# Reading an Antibody Interface on a PEGA Domain, One Mutation at a Time

The target is a PEGA domain-containing protein from Candidatus Rokubacteria bacterium; the binder is an antibody Fv.

Target sequence: MSYVIVRFVEPREVYIDDQAQGSNLAASGKPRALFVGAGVHTFRLGGAADVDPPTQKLDVPERPILDPFSVAFHKC

Starting binder, heavy (H:) and light (L:) variable domains: VH: EVQLQQSGGELAKPGASVKMSCKSSGYTSTHDRMHWAKQAAGAGLEWIGYIQPGTGGTAYNAAFKGKATLAADKSSSTAYMAAAALTSEDSAVYYCAREKHNHLDYWGQGTTLTVSS VL: DVLMTQAPLTLPVSLGDQASISCRSSQADPYNQLNLFLEWYLQKPGQSPALLIYKASNRFSGVPDRFSGSGSGTDFTLKISRVEAEDLGVYYCFQSLQFPFTFGGGTKLEIK

This is the structural model for those sequences.
Amino acid sequence: MSYVIVRFVEPREVYIDDQAQGSNLAASGKPRALFVGAGVHTFRLGGAADVDPPTQKLDVPERPILDPFSVAFHKC
Amino acid sequence: EVQLQQSGGELAKPGASVKMSCKSSGYTSTHDRMHWAKQAAGAGLEWIGYIQPGTGGTAYNAAFKGKATLAADKSSSTAYMAAAALTSEDSAVYYCAREKHNHLDYWGQGTTLTVSS
Amino acid sequence: DVLMTQAPLTLPVSLGDQASISCRSSQADPYNQLNLFLEWYLQKPGQSPALLIYKASNRFSGVPDRFSGSGSGTDFTLKISRVEAEDLGVYYCFQSLQFPFTFGGGTKLEIK
């Protein structure tokens, strides 16, 4: 099992393997740690089609909550 | 000991393509993303993008989309960067760098690309 | 794109001096996230960049304690308490909070 953070310039729904995970940001505005199985996952964001790349397929290693695996997207 | 060994310098004509390599040793992880950066002569560093060897998953700086293509061969522990439609603006030293724990802890020695005018 | 502005561009020092290098982000950081993805690299003459500081203030393995990083929000500082000859080169800050990831323009530390 692993912890992941997803970074974007603004709050967005995160989808991992097409399953909604909630916002990339906690109510505090800090990155929200998403809990997911280690292994290959496809990441994408909800909302407008203004995200680059539109998806990312990454092999997520085991990571504790204090050292999460990070995925970043660009708003185009 | 972690080492990133980059391929030798390249001399190219305008309009040509090149492909340079970055061979890793001293670790076996395919999770660690390999980043690439450009440093033109007398200039600073510019981030190109990364690849995760295990999946081939990539992300690029938009400034290098269409210019640079990243690939990896996990069986040979080698990452590649290809650059197409070369101009003199592509003359630079190109570095690969390993990402571990969200920072670039080891860097290759650089590959110098010279595009003749 | 996030512009990382370093000052000064060139920093001449005598050996043993204290040195201070600043790095400022062009992008507001209302949630104070940038420090988690702010790094400093040193490129010594004729060498590749090498990691010095990650998460704004954590020294990488093997980095002497005369190097210290600080800052939050958009303003960051690298300090060297006593400059040694091996510290000469170009210092780059780097942000990996937002794509594209960007380096600062560099600060050349040199002997006067």

Every structure and every outcome here comes from computation; none of the binding has been tested in a laboratory. Residues are numbered sequentially along each chain, and unprefixed residues belong to the target.

The site combines strand residues, such as Arg7, Leu58, Phe69 and Ala72, with loop residues, such as Pro11, Asp52 and His74. In the starting model, H:His31 and H:Gln52 meet Asp59, H:Arg33 lies on Phe69, and H:Lys65 pairs with Asp52. On the light chain, L:Phe37 covers Ile5 and Arg7, while L:Phe99 sits among Pro53, Ala72, Phe73 and His74.

## 1. L:Gln33→Met

Problem: In CDR-L1, what happens if a polar side chain becomes a greasy one of similar length?

Solution: The variant is a predicted loss, so the parent sequence stays. L:Gln33 only grazes Leu25, Gly29 and Pro31, whereas L:Met33 packs against Leu25 and Pro31. That looks like more contact, not less, so the contacts do not explain the result.

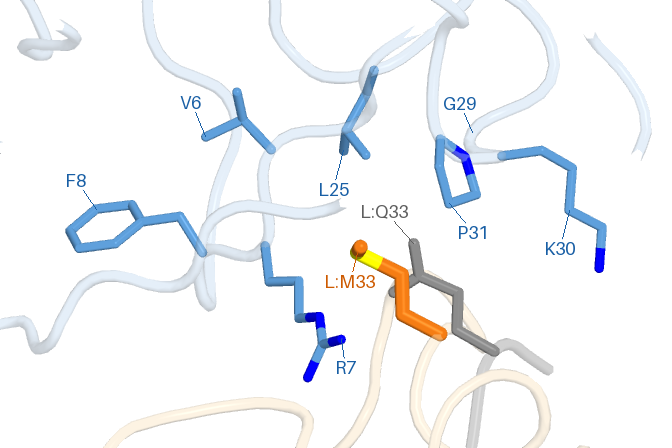
L:Gln33→Met beside Leu25, Gly29 and Pro31, with the old side chain gray, the new one orange and the target's residues blue. Each close-up shows one of several predicted models, with close polar atoms joined by dashes; a bond that most other predictions lack is treated as absent in the text.

## 2. H:Arg33→His with L:Pro100→Ile

Problem: Two mutations arrive together, one in CDR-H1 and one in CDR-L3. Can the pair be accommodated?

Solution: The pair is predicted to be very harmful, and the parent sequence is kept. H:Arg33 had packed on Phe69 and hydrogen-bonded to the backbone of Ser70; L:Pro100 had only skimmed His74. The variant has no reliably modelled placement, so its new contacts cannot be read, nor can the blame be divided.

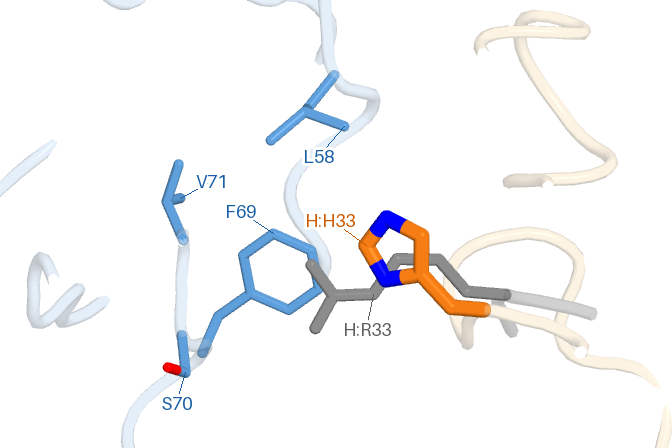
H:Arg33→His, shown with Leu58, Phe69 and Ser70.

## 3. L:Gln33→Lys with L:Phe99→Leu

Problem: What if CDR-L1 gains a positive charge while CDR-L3 trades an aromatic ring for a smaller aliphatic group?

Solution: This variant is predicted to impair binding severely; the parent sequence remains. L:Phe99 had covered Pro53, Ala72, Phe73 and His74, and L:Gln33 had touched its neighbors lightly. Again the model settles on no dependable pose, and the two mutations cannot be separated.

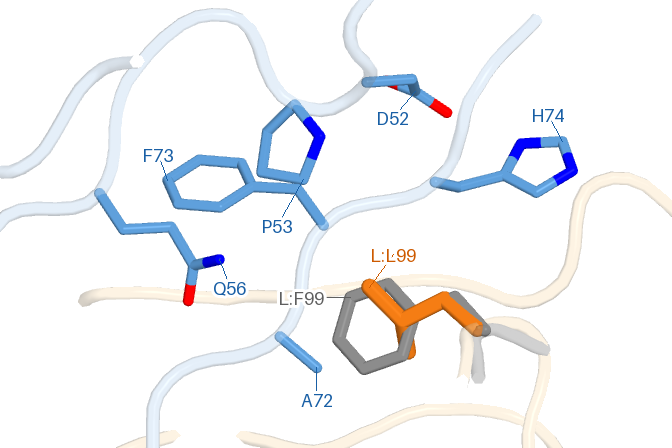
L:Phe99→Leu near Pro53, Ala72, Phe73 and His74, with the variant laid onto the earlier design's pose.

## 4. L:Tyr31→Phe

Problem: Does this CDR-L1 tyrosine need its hydroxyl?

Solution: Apparently not: the mutation is predicted to be harmless, with binding about the same, and the parent sequence is retained. L:Tyr31 packs on Gly29; L:Phe31 packs on Gly29 and Leu25. The likely reason is that the aromatic ring, which both residues have, does most of the work.

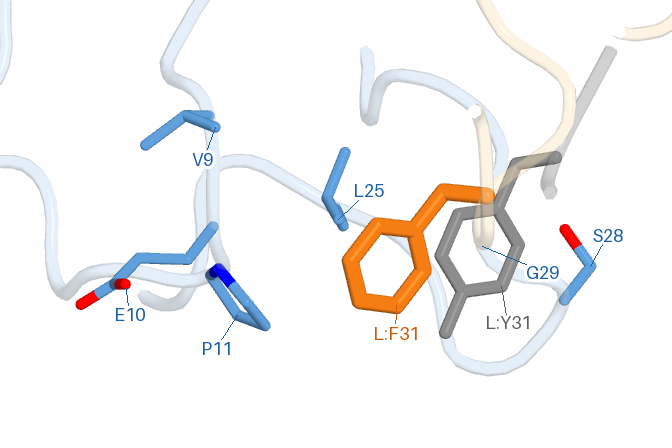
L:Tyr31→Phe, shown with Glu10, Pro11, Leu25 and Gly29.

## 5. H:Arg33→Tyr

Problem: Can a neutral aromatic residue replace the arginine in CDR-H1?

Solution: It is predicted to improve binding, and this variant becomes the parent sequence. H:Tyr33 keeps the packing on Phe69 and the hydrogen bond to the backbone of Ser70, and adds packing on Leu58. Nearby, H:Asp32 forms a salt bridge with Arg63. An aromatic side chain probably suits this partly greasy patch better than a charged one.

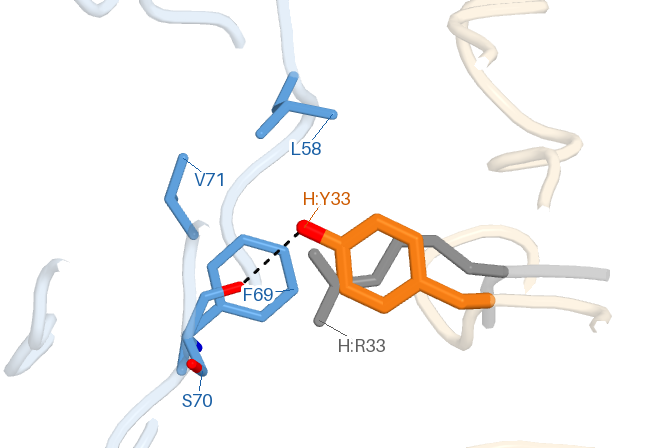
H:Arg33→Tyr, shown with Leu58, Phe69 and Ser70.

## 6. L:Tyr31→Gln

Problem: If the hydroxyl at L:31 is dispensable, is the ring dispensable too?

Solution: The modelled interface deteriorates, so the parent sequence stands. In this parent, L:Tyr31 packs on Glu10, Pro11 and Leu25; L:Gln31 makes only slight contact with Pro11, Leu25 and Gly29. L:Gln33 also loses its hydrogen bond to the backbone of Phe8. Losing the aromatic surface is a plausible cause.

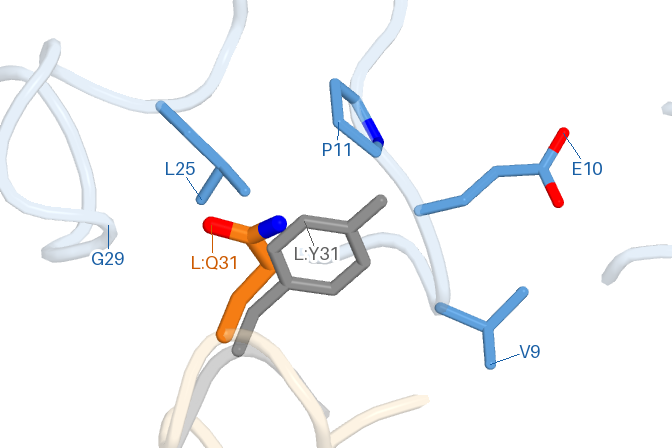
L:Tyr31→Gln, shown with Glu10, Pro11, Leu25 and Gly29.

## 7. L:Phe99→Tyr

Problem: What does adding a hydroxyl to the CDR-L3 ring change?

Solution: Very little: no clear gain or loss is predicted, and the parent sequence does not change. L:Tyr99 keeps the packing on Ala72, Phe73 and His74 and the hydrogen bond from its own backbone to His74. It adds packing on Pro53 and a hydrogen bond to the backbone of Asp52, yet these extras bring no predicted benefit.

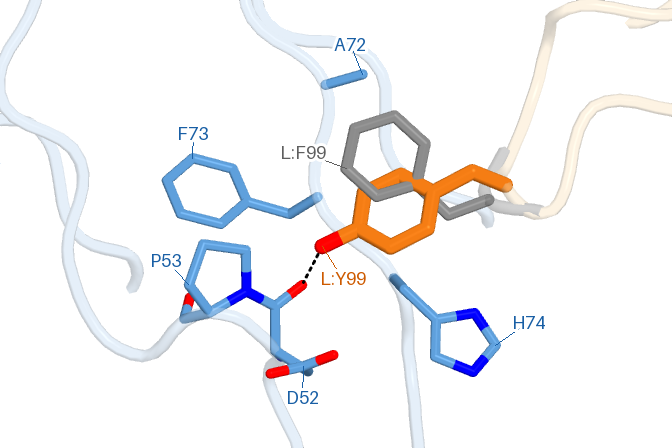
L:Phe99→Tyr, shown with Asp52, Pro53, Phe73 and His74.

## 8. H:Tyr33→Gln

Problem: Could a polar, non-aromatic side chain serve at H:33?

Solution: The mutation is predicted to destabilize the complex, and the parent sequence holds. H:Tyr33 packs on Leu58 and Phe69 and hydrogen-bonds to the backbone of Ser70. H:Gln33 merely brushes all three, consistent with a need for aromatic surface here.

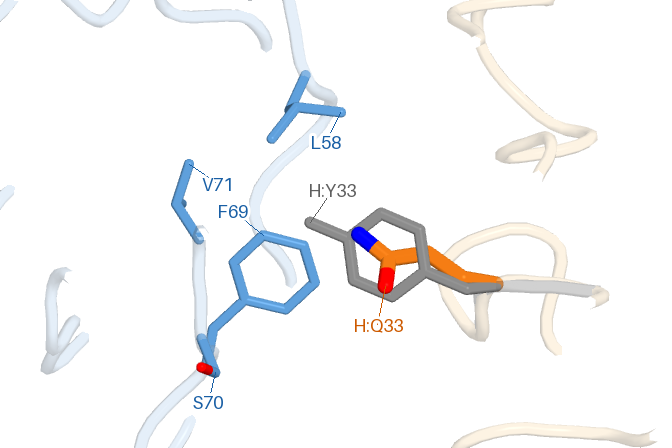
H:Tyr33→Gln, shown with Leu58, Phe69 and Ser70.

## 9. H:His103→Tyr

Problem: Can a CDR-H3 residue matter if it does not steadily touch the target?

Solution: Here the variant is a predicted gain and becomes the parent sequence. Neither H:His103 nor H:Tyr103 has a steady target contact. The one recorded addition is a hydrogen bond from the backbone of H:Lys100 to Arg63. An indirect effect within the loop is possible, but the contacts do not establish it.

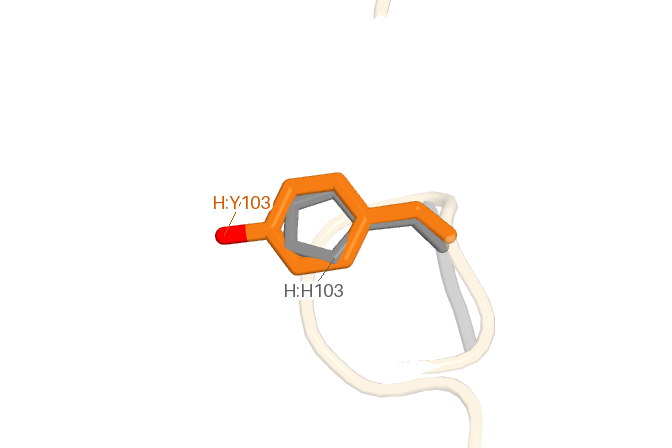
H:His103→Tyr, with no target residue close enough to be drawn.

## 10. H:Tyr33→Arg

Problem: With other changes now in place, would the original arginine do well again at H:33?

Solution: A large predicted loss follows, and the parent sequence is unchanged. H:Arg33 retains the packing on Phe69 and the hydrogen bond to the backbone of Ser70, but gives up Leu58 and lies near Arg7. Repulsion between two positive charges is a likely contributor. New contacts elsewhere, including a hydrogen bond from H:Asn102 to Ser70, do not compensate.

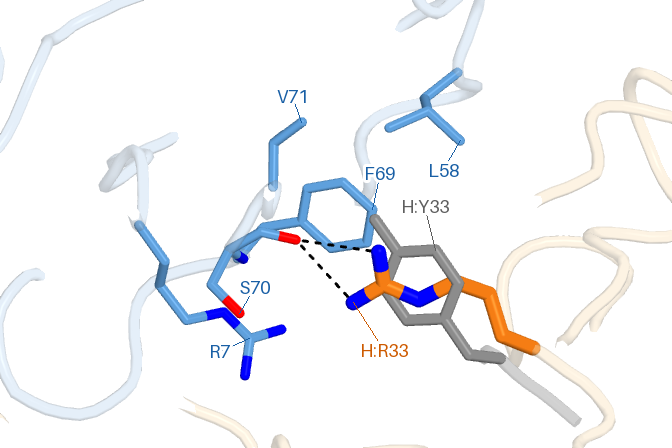
H:Tyr33→Arg, shown with Arg7, Leu58, Phe69 and Ser70.

## 11. H:Tyr50→Asn with L:Phe99→Tyr

Problem: What happens when a smaller polar residue in CDR-H2 is paired with the extra hydroxyl in CDR-L3?

Solution: Together they are predicted to be helpful, and the variant becomes the parent sequence. H:Tyr50 loses its hydrogen bond to Gln56, and H:Asn50 has no steady contact. L:Tyr99 still packs on Ala72, Phe73 and His74, but its backbone now pairs with that of Phe73 rather than bonding to His74. L:Pro100 gains packing on His74, while H:Asn102 loses a hydrogen bond to Arg7. L:Phe99→Tyr alone was neutral in an earlier parent, but H:Tyr50→Asn was never isolated, so the credit stays shared.

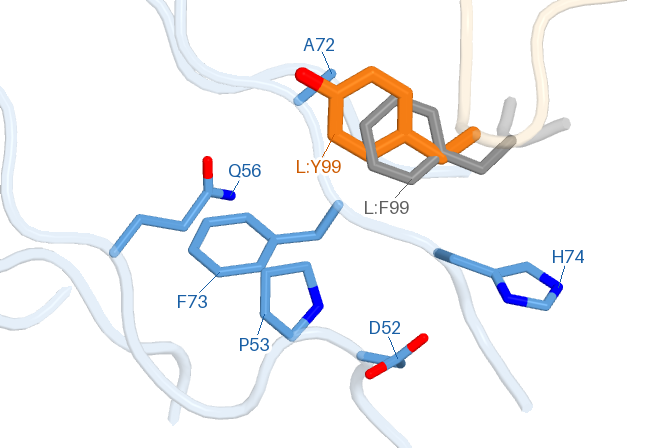
L:Phe99→Tyr, shown with Pro53, Ala72, Phe73 and His74.

## 12. L:Tyr99→Met

Problem: Can a flexible, greasy side chain stand in for the ring at L:99?

Solution: It is predicted to be strongly harmful, so the parent sequence stays in place. L:Met99 still packs on Ala72, Phe73 and His74, though its backbone bonds to His74 instead of pairing with Phe73. Since the same residues are covered, the loss of aromatic character is a reasonable inference.

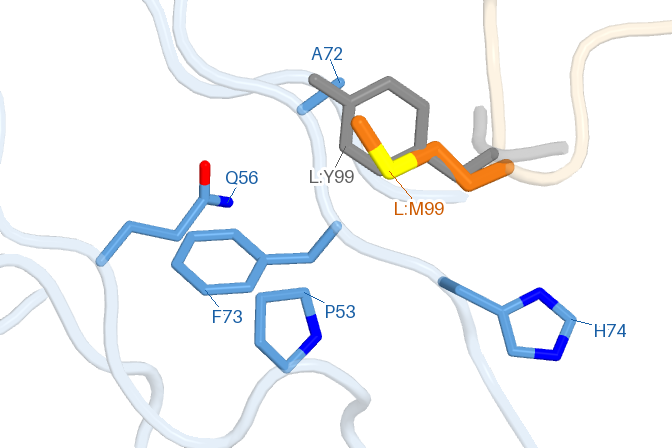
L:Tyr99→Met, shown with Pro53, Ala72, Phe73 and His74.

## 13. H:Tyr33→Ser

Problem: Is a small hydroxyl-bearing residue enough at H:33?

Solution: The modelled interface deteriorates sharply, leaving the parent sequence as it was. H:Ser33 has no steady target contact, so the packing on Leu58 and Phe69 and the bond to Ser70's backbone all vanish. The side chain is probably too small. New contacts by H:Thr55 with Lys57 and H:Asn102 with the backbone of Pro68 do not rescue it.

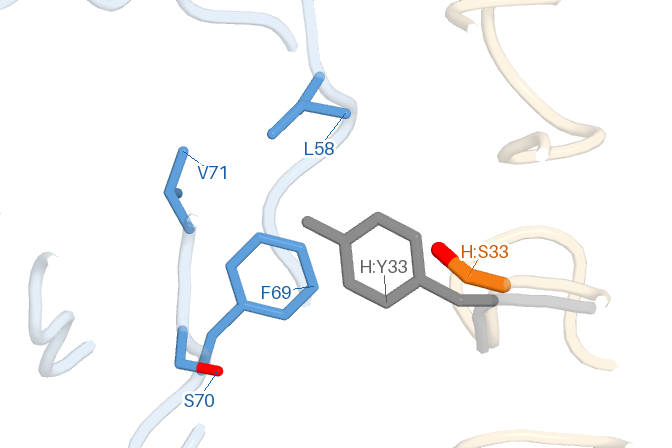
H:Tyr33→Ser, shown with Leu58, Phe69 and Ser70.

## 14. H:Tyr33→Val

Problem: Would a compact, greasy residue do at H:33?

Solution: Binding is predicted to be impaired badly, and the parent sequence carries on. H:Val33 also lacks a steady target contact. The salt bridge from H:Asp32 to Arg63 disappears, as does packing by L:Phe37 on Pro31 and L:Gln98 on Val9. Hydrophobicity without tyrosine's size and ring seems insufficient.

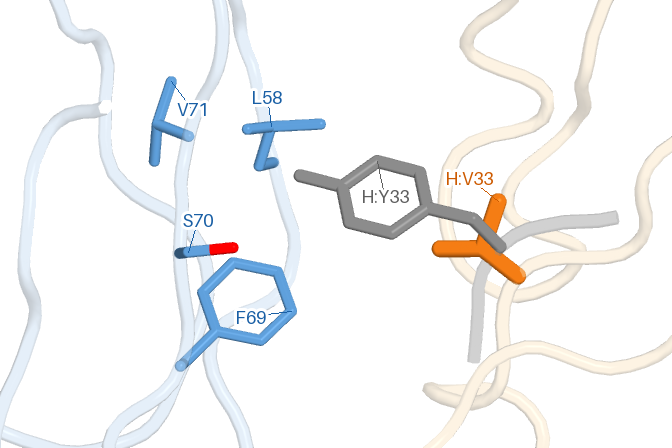
H:Tyr33→Val, shown with Leu58, Phe69 and Ser70.

## 15. L:Leu97→Arg

Problem: Can a long, charged side chain in CDR-L3 find useful new partners?

Solution: It finds partners, yet the variant is a predicted loss and the parent sequence is kept. L:Leu97 only grazes Arg7 and Phe8. L:Arg97 hydrogen-bonds to Gln56, pairs backbone to backbone with Lys57 and packs on Leu58. Meanwhile, H:Tyr33 loses Leu58 and H:His101 loses its packing on Asp67. The contacts alone do not settle why the balance is unfavorable.

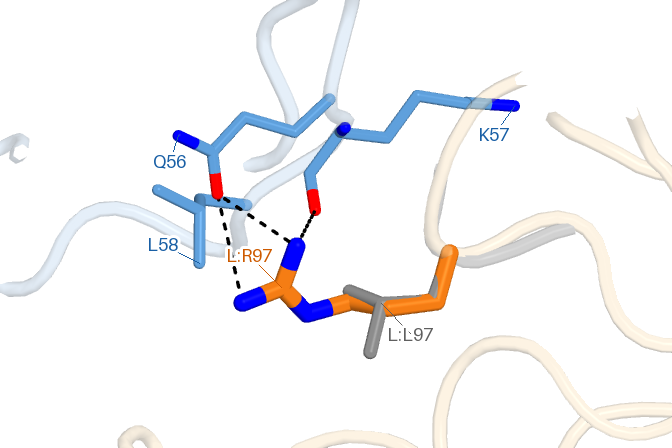
L:Leu97→Arg near Gln56, Lys57 and Leu58, with the old binder laid onto the new pose.

## 16. L:Pro100→Gly

Problem: What if CDR-L3 swaps its rigid proline for a residue with no side chain?

Solution: The mutation is predicted to stabilize the complex, and the variant becomes the parent sequence. Packing on His74 shrinks to a light touch, and H:Tyr33 loses Leu58. In exchange, L:Gln98 packs on Phe8 and hydrogen-bonds to the backbone of Val9, while H:Asn102 bonds to Ser70. Glycine's flexibility may help the neighboring residue settle.

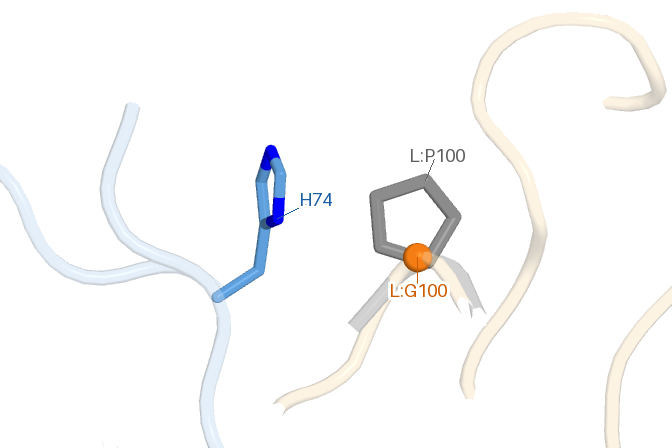
L:Pro100→Gly, shown with His74.

## 17. L:Tyr99→Phe

Problem: In this newer setting, is the hydroxyl at L:99 still optional?

Solution: This time its removal is predicted to impair binding, and the parent sequence remains. L:Phe99 packs on Ala72, Phe73 and His74, adds Pro53 and Gln56, and keeps the backbone pairing with Phe73, but loses its backbone bond to His74. L:Gln98 also loses its packing on Phe8 and its bond to Val9's backbone. Those losses may outweigh the added packing and H:Tyr33's renewed contact with Leu58.

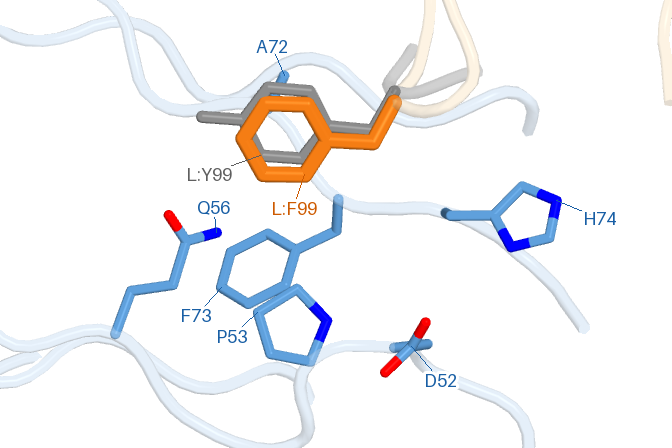
L:Tyr99→Phe, shown with Pro53, Gln56, Phe73 and His74.

## The resulting design

The best design is the parent sequence set by L:Pro100→Gly. It also carries H:Arg33→Tyr, H:Tyr50→Asn, H:His103→Tyr and L:Phe99→Tyr, and is a large predicted gain over the start.

Final binder, heavy and light variable domains: VH: EVQLQQSGGELAKPGASVKMSCKSSGYTSTHDYMHWAKQAAGAGLEWIGNIQPGTGGTAYNAAFKGKATLAADKSSSTAYMAAAALTSEDSAVYYCAREKHNYLDYWGQGTTLTVSS VL: DVLMTQAPLTLPVSLGDQASISCRSSQADPYNQLNLFLEWYLQKPGQSPALLIYKASNRFSGVPDRFSGSGSGTDFTLKISRVEAEDLGVYYCFQSLQYGFTFGGGTKLEIK

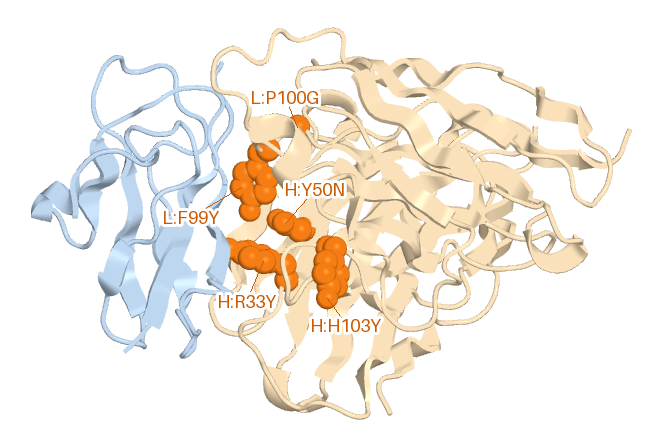
The whole final complex, with the target pale blue, the binder pale orange and the side chains that differ from the start shown as orange spheres.

## What this target wants from a binder

The predictions favor tyrosine at H:33, against Phe69 and the backbone of Ser70. Arginine, glutamine, serine and valine all fare worse there; histidine was tried only alongside another mutation. L:31 favors an aromatic ring, with or without a hydroxyl, near Pro11 and Leu25. L:99 also favors a ring, against Ala72, Phe73 and His74: tyrosine and phenylalanine are level in one parent, but tyrosine leads in the latest.

Glutamine is the better choice at L:33 than methionine, and leucine at L:97 than arginine. Glycine is favored over proline at L:100. Tyrosine helps at H:103 for reasons the contacts leave open, and the value of asparagine at H:50 remains uncertain.

The final model also pairs H:Asp32 with Arg63, H:Lys65 with Asp52 and H:Glu99 with Arg7. These opposite charges look sensible to preserve, though no mutation tested them directly. What the predictions advise against is positive charge at H:33 near Arg7, small or non-aromatic replacements there, and loss of the ring at L:31 or L:99. More contacts alone do not guarantee a better prediction.